Mutations in a minibinder against a NIPSNAP family protein

The starting design is a helical minibinder of 92 residues, set against a NIPSNAP family containing protein from Pseudomonadota. All structures and binding effects here are computed, not measured.

Target sequence: MILEERRYTLVPGGISQYIAQYGALGRESQERHLGKMVGCFQSEVGELNQLIFLWRYESMADRETRRAALMADARFAEFRKSVRALLVQQKNCILNAVVFPEATP

Starting design: GNGINLSAAQIRELRRLVRKLVRLSRALKRAKRNGTPEEVAAAREALEQAQDAAEAAFDDVDFAWLIWYLRNQGDEDESEEEVIDAFIRKVL

Predicted starting complex, target first:
């Protein structure tokens, strides 16, 4: 199981517009291909204008298959076009779970 | 770099896509300065289609930053190869 953080830097005022377009055009198609979103967050303190999406996959191979289908979806492409002018940068980070050892008495 | 592992073949393809994005972004800027509304619309559509293709081919590459850079900070006198080389170093 892996977690992907997709972080978007938006133009000032762009987060509310992005969220509106995502809800109207992007969310249904993205969740249809990727499964239920783990969460979506925006910056409160620190680097401003950040919008963060969290997605879970079974493996890197699972992610590859699901994202390829997503990027071929015409409705999701329509969403991407509708928000492209709001984007300054996008980054992703792929994370593995940490398993902590048991304490030894 | 951002730690993306790419084969030599993938790097060659990435360079081709980046070169296309550089050329189309510059064509759009020129059309906005000196073109008709129809020429601007055509240049914008060409760039959007190329960006869609690039994002589909290389999901982990920050093409949004590249387009933003070319629009807002890039110098058209900078050679294509200088821009491409700098972007590839950023990706790797």
């Amino acid at each position: 199981m892996i977690l992907e953080e997709r972080r978007y830097t938006l133009v000032p005022g762009g987060i509310s517009q992005y969220i509106a377009q995502y809800g109207a055009l992007g969310r249904e198609s993205q969740e249809r291909h990727l499964g239920k979103m783990v969460g979506c967050f925006q910056s409160e303190v620190g680097e401003l204008n950040q919008l963060i999406f969290l997605w879970r996959y079974e493996s890197m191979a699972d992610r590859e298959t699901r994202r390829a289908a997503l990027m071929a979806d015409a409705r999701f492409a329509e969403f991407r076009k509708s928000v492209r002018a709001l984007l300054v940068q996008q980054k992703n980070c792929i994370l593995n779970a940490v398993v902590f050892p048991e304490a030894t008495p | 770099g951002n730690g993306i592992n790419l084969s030599a073949a993938q790097i060659r393809e990435l360079r081709r896509l980046v070169r296309k994005l550089v050329r189309l972004s510059r064509a759009l800027k020129r059309a906005k300065r000196n073109g008709t509304p129809e020429e601007v619309a055509a240049a914008r559509e060409a760039l959007e289609q190329a960006q869609d293709a690039a994002e589909a081919a290389f999901d982990d590459v920050d093409f949004a930053w590249l387009i933003w850079y070319l629009r807002n900070q890039g110098d058209e006198d900078e050679s294509e190869e200088e821009v491409i080389d700098a972007f590839i170093r950023k990706v790797l």

Asp52 and Glu55, on the binder's second helix, form salt bridges with target Arg80 and Arg84. In the following loop, Asp59 and Asp60 meet another basic patch around target Arg63, and Asp62 lies along a target strand. The binder's third helix rests on target Leu87, Val88 and Gln89. Each round mutates the template, the best design so far.

Round 1 tests Asp52Gln + Trp65Thr. Asp52 pairs with target Arg80 and Arg84, and Trp65 lies against target Gln89. The variant is predicted to lose much of its affinity, and no reliable bound arrangement emerges. Loss of either the charge or the aromatic packing could be responsible.

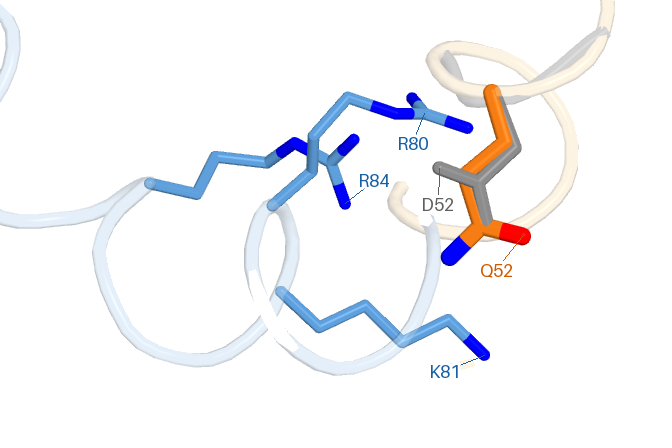
Asp52Gln overlaid on the template's pose near target Arg80, Lys81 and Arg84, with the old side chain gray, the new orange and target residues blue. Only one of the repeated predictions is pictured each time, with dashes for its possible hydrogen bonds; a bond that most other predictions lack is treated as absent in the text.

Round 2 tests Glu45Asp + Asp60Leu. Glu45, on the second helix, grazes target Lys81, while Asp60 pairs with target Arg63, hydrogen-bonds to Asn92 and sits near the like-charged Glu4. This form is modelled to grip about as tightly, and the template stays. Leu60 rests on target Asn92 and Ile94, which may offset the lost polar contacts.

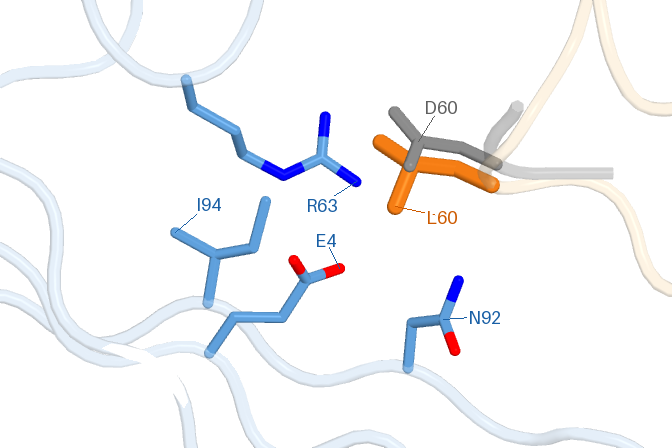
Asp60Leu with target Glu4, Arg63, Asn92 and Ile94.

Round 3 tests Asp62Thr. Asp62 lies against target Gln89 and Gln90 and hydrogen-bonds to the latter's backbone. Predicted binding suffers greatly, and the binder cannot be placed with confidence. Neutral, branched threonine probably cannot reproduce the aspartate's fit against the strand.

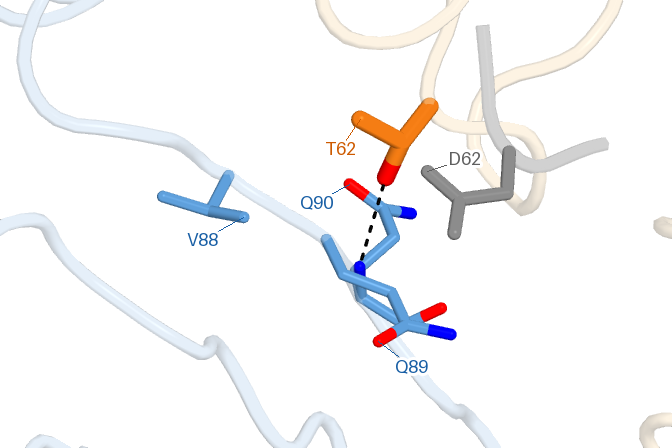
Asp62Thr with target Val88, Gln89 and Gln90.

Round 4, Glu55Asp, shortens a side chain that bridges target Arg80 and Arg84. The variant is expected to roughly keep the template's affinity and is not adopted. Asp55 pairs only with Arg84, but binder Glu48 now engages that arginine too, perhaps compensating.

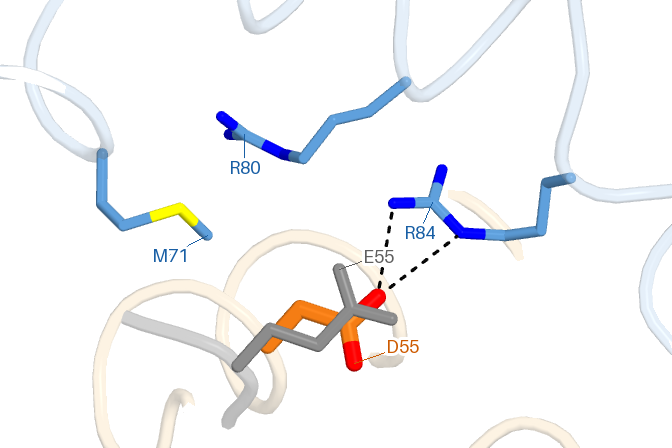
Glu55Asp with target Met71, Arg80 and Arg84.

Round 5, Asp59Trp, replaces a loop residue paired with target Arg6, Arg63 and Arg67. This form is modelled to grip more tightly and becomes the template. Trp59 lies across target Glu64, Arg67, Ala68 and Met71, with a backbone hydrogen bond to Asn92. Covering this helical surface apparently outweighs the lost salt bridges.

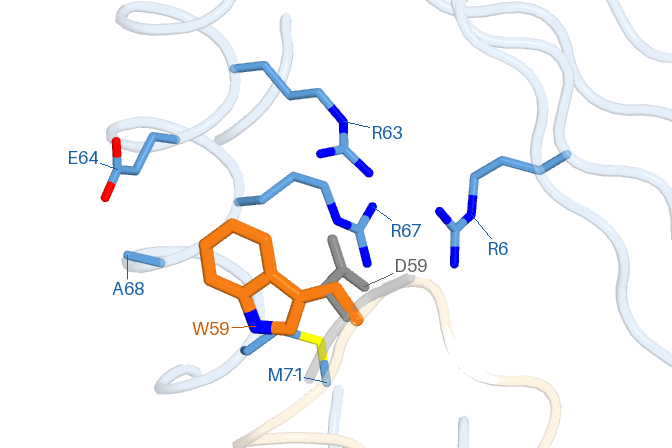
Asp59Trp with target Arg6, Arg63, Glu64, Arg67, Ala68 and Met71.

Round 6, Trp68Phe, changes the third-helix ring resting on target Val88. Computed binding is essentially unaffected, and the template stands. Phe68 reaches the same valine, suggesting that a smaller ring suffices.

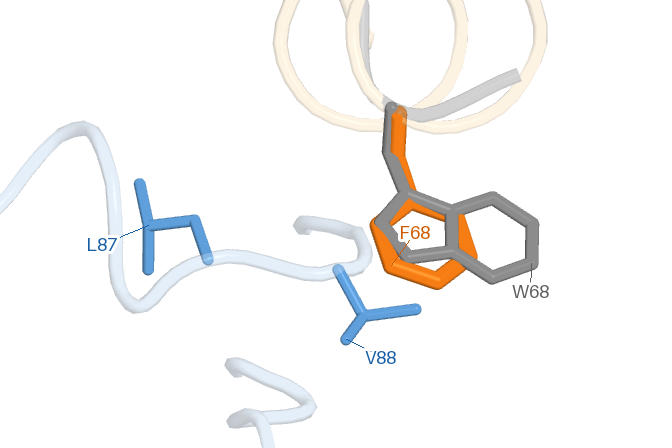
Trp68Phe with target Leu87 and Val88.

Round 7 tests Glu55Arg + Lys90Ile. Glu55 pairs with target Arg80 and Arg84, whereas Lys90, on the binder's fourth helix, has no lasting contact. The variant is predicted to lose affinity sharply and has no dependable placement. An arginine facing target arginines is the likelier cause, though the mutations are not separated.

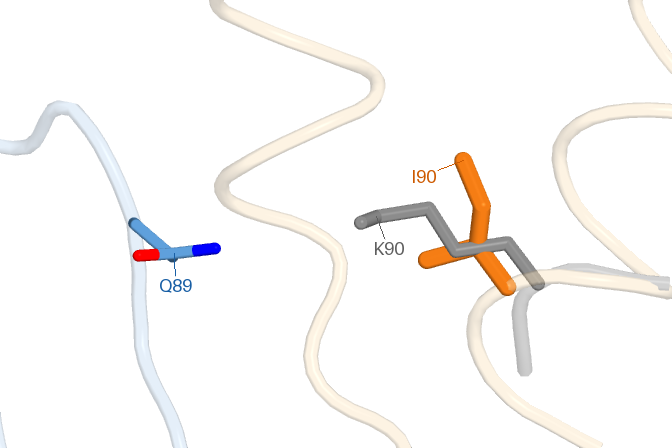
Lys90Ile overlaid on the template's pose, with target Gln89.

Round 8 tests Glu48Asp + Trp68Tyr. Glu48, on the second helix, pairs with target Lys81 and Arg84, and Trp68 covers target Val88. The modelled grip tightens, and both mutations enter the template. Asp48 still touches Lys81 but forms a salt bridge only with Arg84, Tyr68 stays on Val88, and binder Ala64 gains contact with target Gln89. These small shifts do not clearly explain the gain.

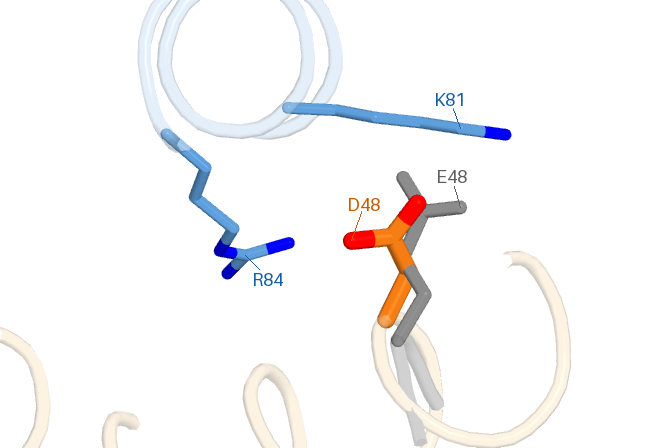
Glu48Asp with target Lys81 and Arg84.

Round 9, Asp52Glu, lengthens an acid facing target Arg80 and Arg84. Predicted binding is little changed, so the template keeps Asp52. Glu52 holds the same partners, although binder Asp48 loses its bridge to Arg84. Charge seems to matter more than length here.

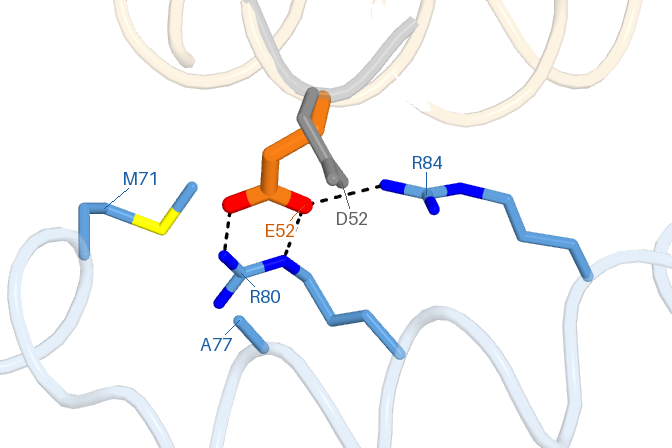
Asp52Glu with target Met71, Ala77, Arg80 and Arg84.

Round 10 tests Trp59Glu + Ala64Pro. Trp59 covers the target helix around Arg67, and Ala64, on the third helix, touches target Leu87 and Gln89. The variant is expected to gain affinity and becomes the template. Glu59 pairs with target Arg67 and makes a backbone hydrogen bond to Asn92, while Pro64 adds contact with target Gln90. Binder Gln51 gains a hydrogen bond to target Arg84, and binder Asp62 a salt bridge to target Lys91. Proline may stiffen the start of its helix, but neither mutation is tested alone.

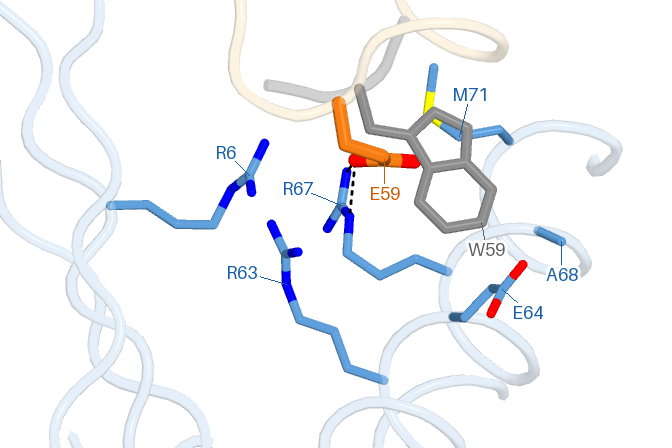
Trp59Glu with target Arg63, Glu64, Arg67, Ala68 and Met71.

Round 11 tests Glu55Lys + Glu59Leu. Glu55 bridges target Arg80 and Arg84, and Glu59 pairs with target Arg67. This form is modelled to grip far less tightly, with no convincing complex. Since position 59 has already accepted an uncharged residue, the charge reversal at 55 is the stronger suspect.

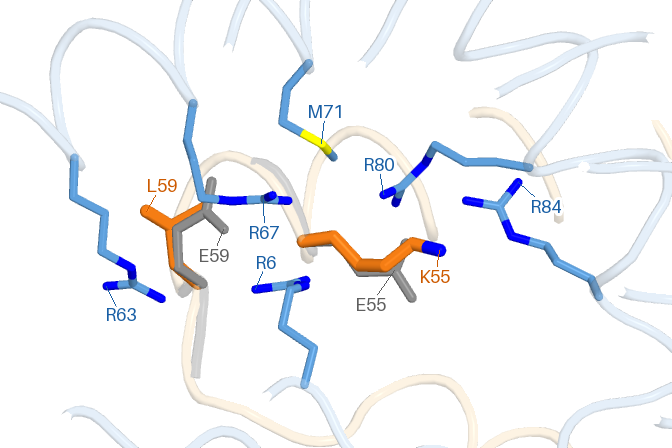
Glu55Lys + Glu59Leu overlaid on the template's pose, with target Arg63, Arg67, Arg80 and Arg84.

Round 12 tests Val18Ala + Glu59Trp. Val18, on the first helix, has no persistent target contact, while Glu59 engages target Arg67. Computed binding stays about level, and the template is retained. Trp59 again covers target Glu64, Arg67, Ala68 and Met71, while the bonds that binder Gln51 and Asp62 gained in round 10 lapse. Packing and charge pairing appear to be comparable options at 59.

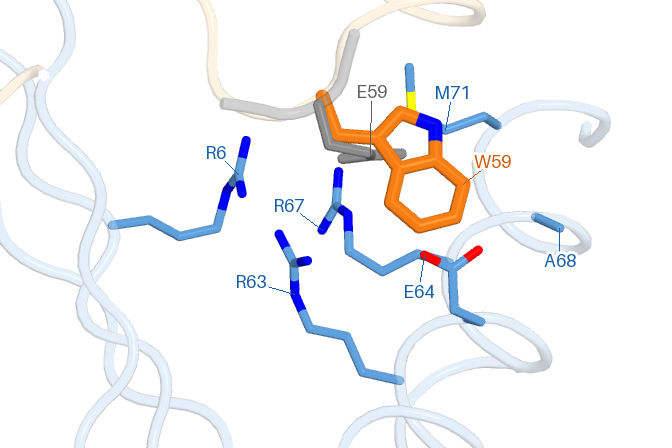
Glu59Trp with target Glu64, Arg67, Ala68 and Met71.

Round 13 tests Asp52Val + Arg71Met. Asp52 pairs with target Arg80 and Arg84, and Arg71, on the third helix, brushes target Arg84, Ala85 and Leu87. A large loss of affinity is predicted, and the binder's position becomes uncertain. Valine cannot form salt bridges, a plausible cause, although Met71 in the binder may contribute.

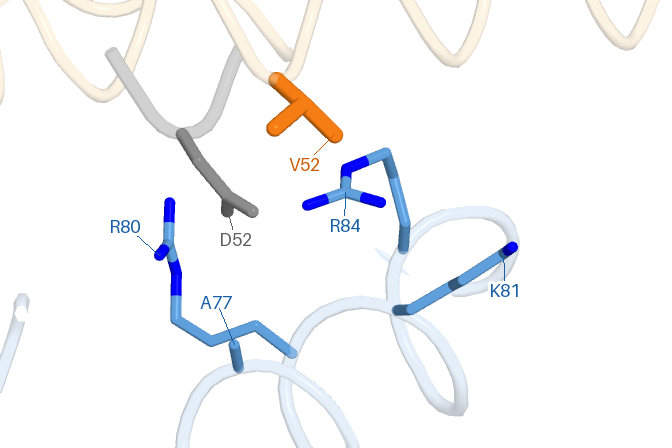
Asp52Val with target Ala77, Arg80, Lys81 and Arg84.

Round 14 tests Glu59Asp + Asp62Gly. Glu59 engages target Arg67, and Asp62 contacts target Gln89, Gln90 and Lys91. The modelled grip loosens. Asp59 pairs with target Arg6, Arg63 and Arg67 but lies near the acidic Glu4, while Gly62 only skims Gln90. Lost anchoring to the strand is a likely reason, consistent with round 3.

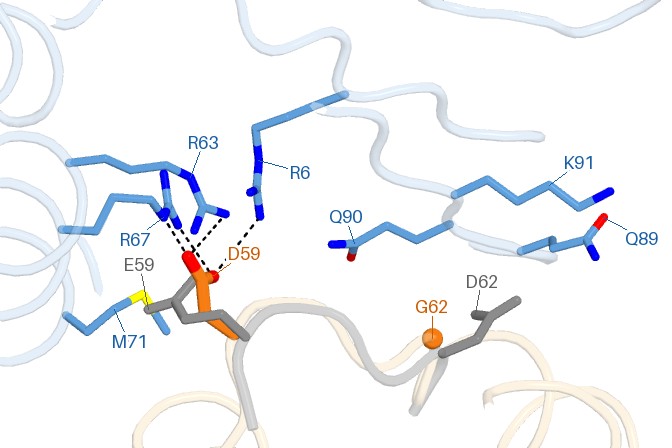
Glu59Asp + Asp62Gly with target Arg6, Arg63, Arg67, Gln89, Gln90 and Lys91.

Round 15, Lys90Asn, changes a binder lysine lying near target Lys91. Predicted binding is largely unaffected, and the mutation is not kept. Asn90 makes no stable contact, and binder Trp65 gains one with target Val88. Any repulsion between the lysines is probably weak.

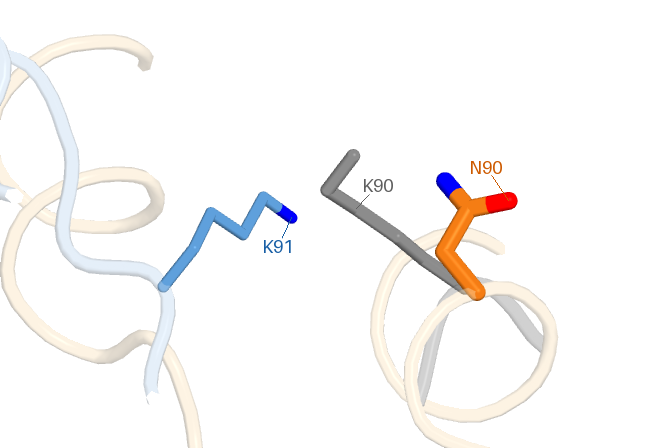
Lys90Asn with target Lys91.

Round 16 tests Glu45Arg + Asp60Thr. In this template Glu45 pairs with target Lys81, and Asp60 engages target Arg63 and Asn92. The variant is expected to lose a great deal of affinity. Neither new residue holds a contact, and binder Gln51 and Asp62 lose their bonds to target Arg84 and Lys91. Arg45 may be repelled by Lys81, and Thr60, unlike the earlier leucine, offers no packing in exchange.

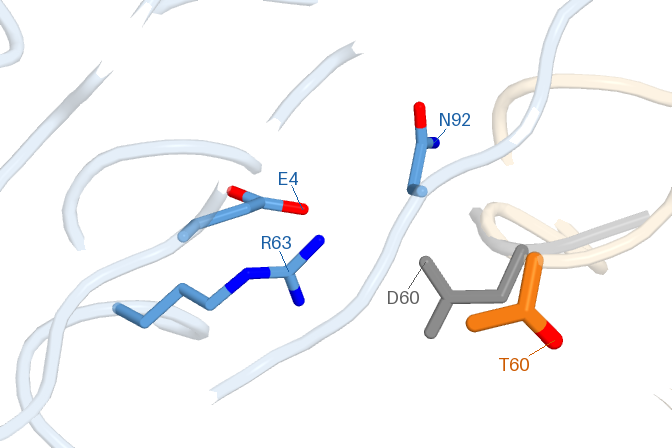
Asp60Thr with target Glu4, Arg63 and Asn92.

Round 17, Val83Ile, enlarges a fourth-helix residue with no regular target contact. This form is modelled to grip about as tightly and is not adopted. Ile83 also stays clear of the target, which probably explains the result, although binder Asp62 loses its bridge to target Lys91.

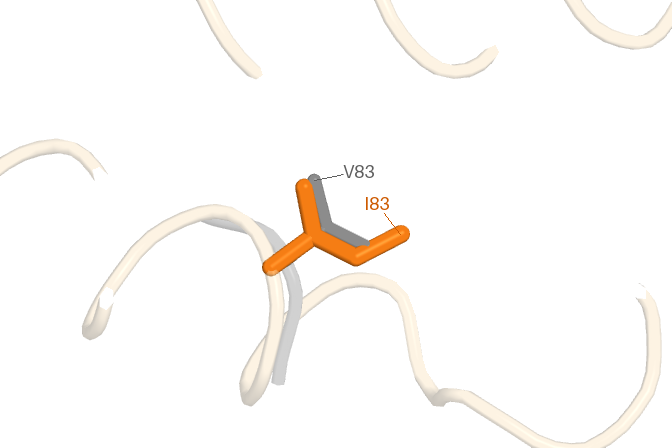
Val83Ile, with no target residue near enough to draw.

The best design is the template from round 10, carrying Glu48Asp + Asp59Glu + Ala64Pro + Trp68Tyr. It is predicted to bind far better than the start, with a confidently modelled interface.

Final design: GNGINLSAAQIRELRRLVRKLVRLSRALKRAKRNGTPEEVAAAREALDQAQDAAEAAFEDVDFPWLIYYLRNQGDEDESEEEVIDAFIRKVL

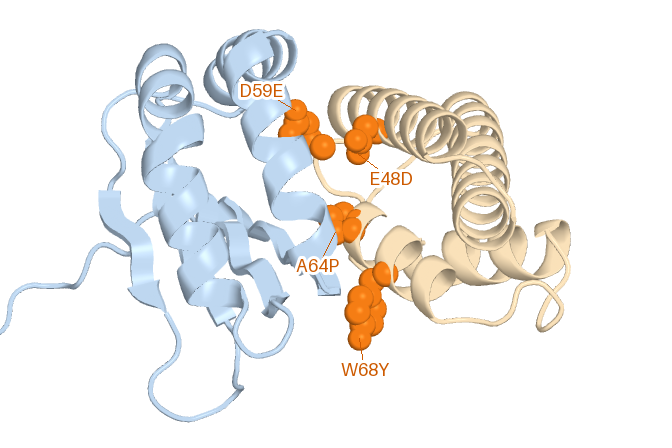
The final complex, with the target pale blue, the binder pale orange and side chains that differ from the start as orange spheres.

The predictions favor an acidic second helix, with binder positions 45, 48, 52 and 55 facing target Arg80, Lys81 and Arg84. Either aspartate or glutamate serves at 52 and 55. In the binder's loop they favor aspartate at 62, against the backbone of target Gln90, and glutamate or tryptophan at 59, beside target Arg67. Position 60 appears to accept aspartate or leucine. On the third helix, the favored design sets Pro64, Trp65 and an aromatic ring at 68 against the target stretch from Leu87 to Gln90.

The changes to avoid are positive charge at binder positions 45 or 55, a neutral residue at 52, and threonine or glycine at 62. Each accompanies weaker predicted binding, though only Asp62Thr is tested alone.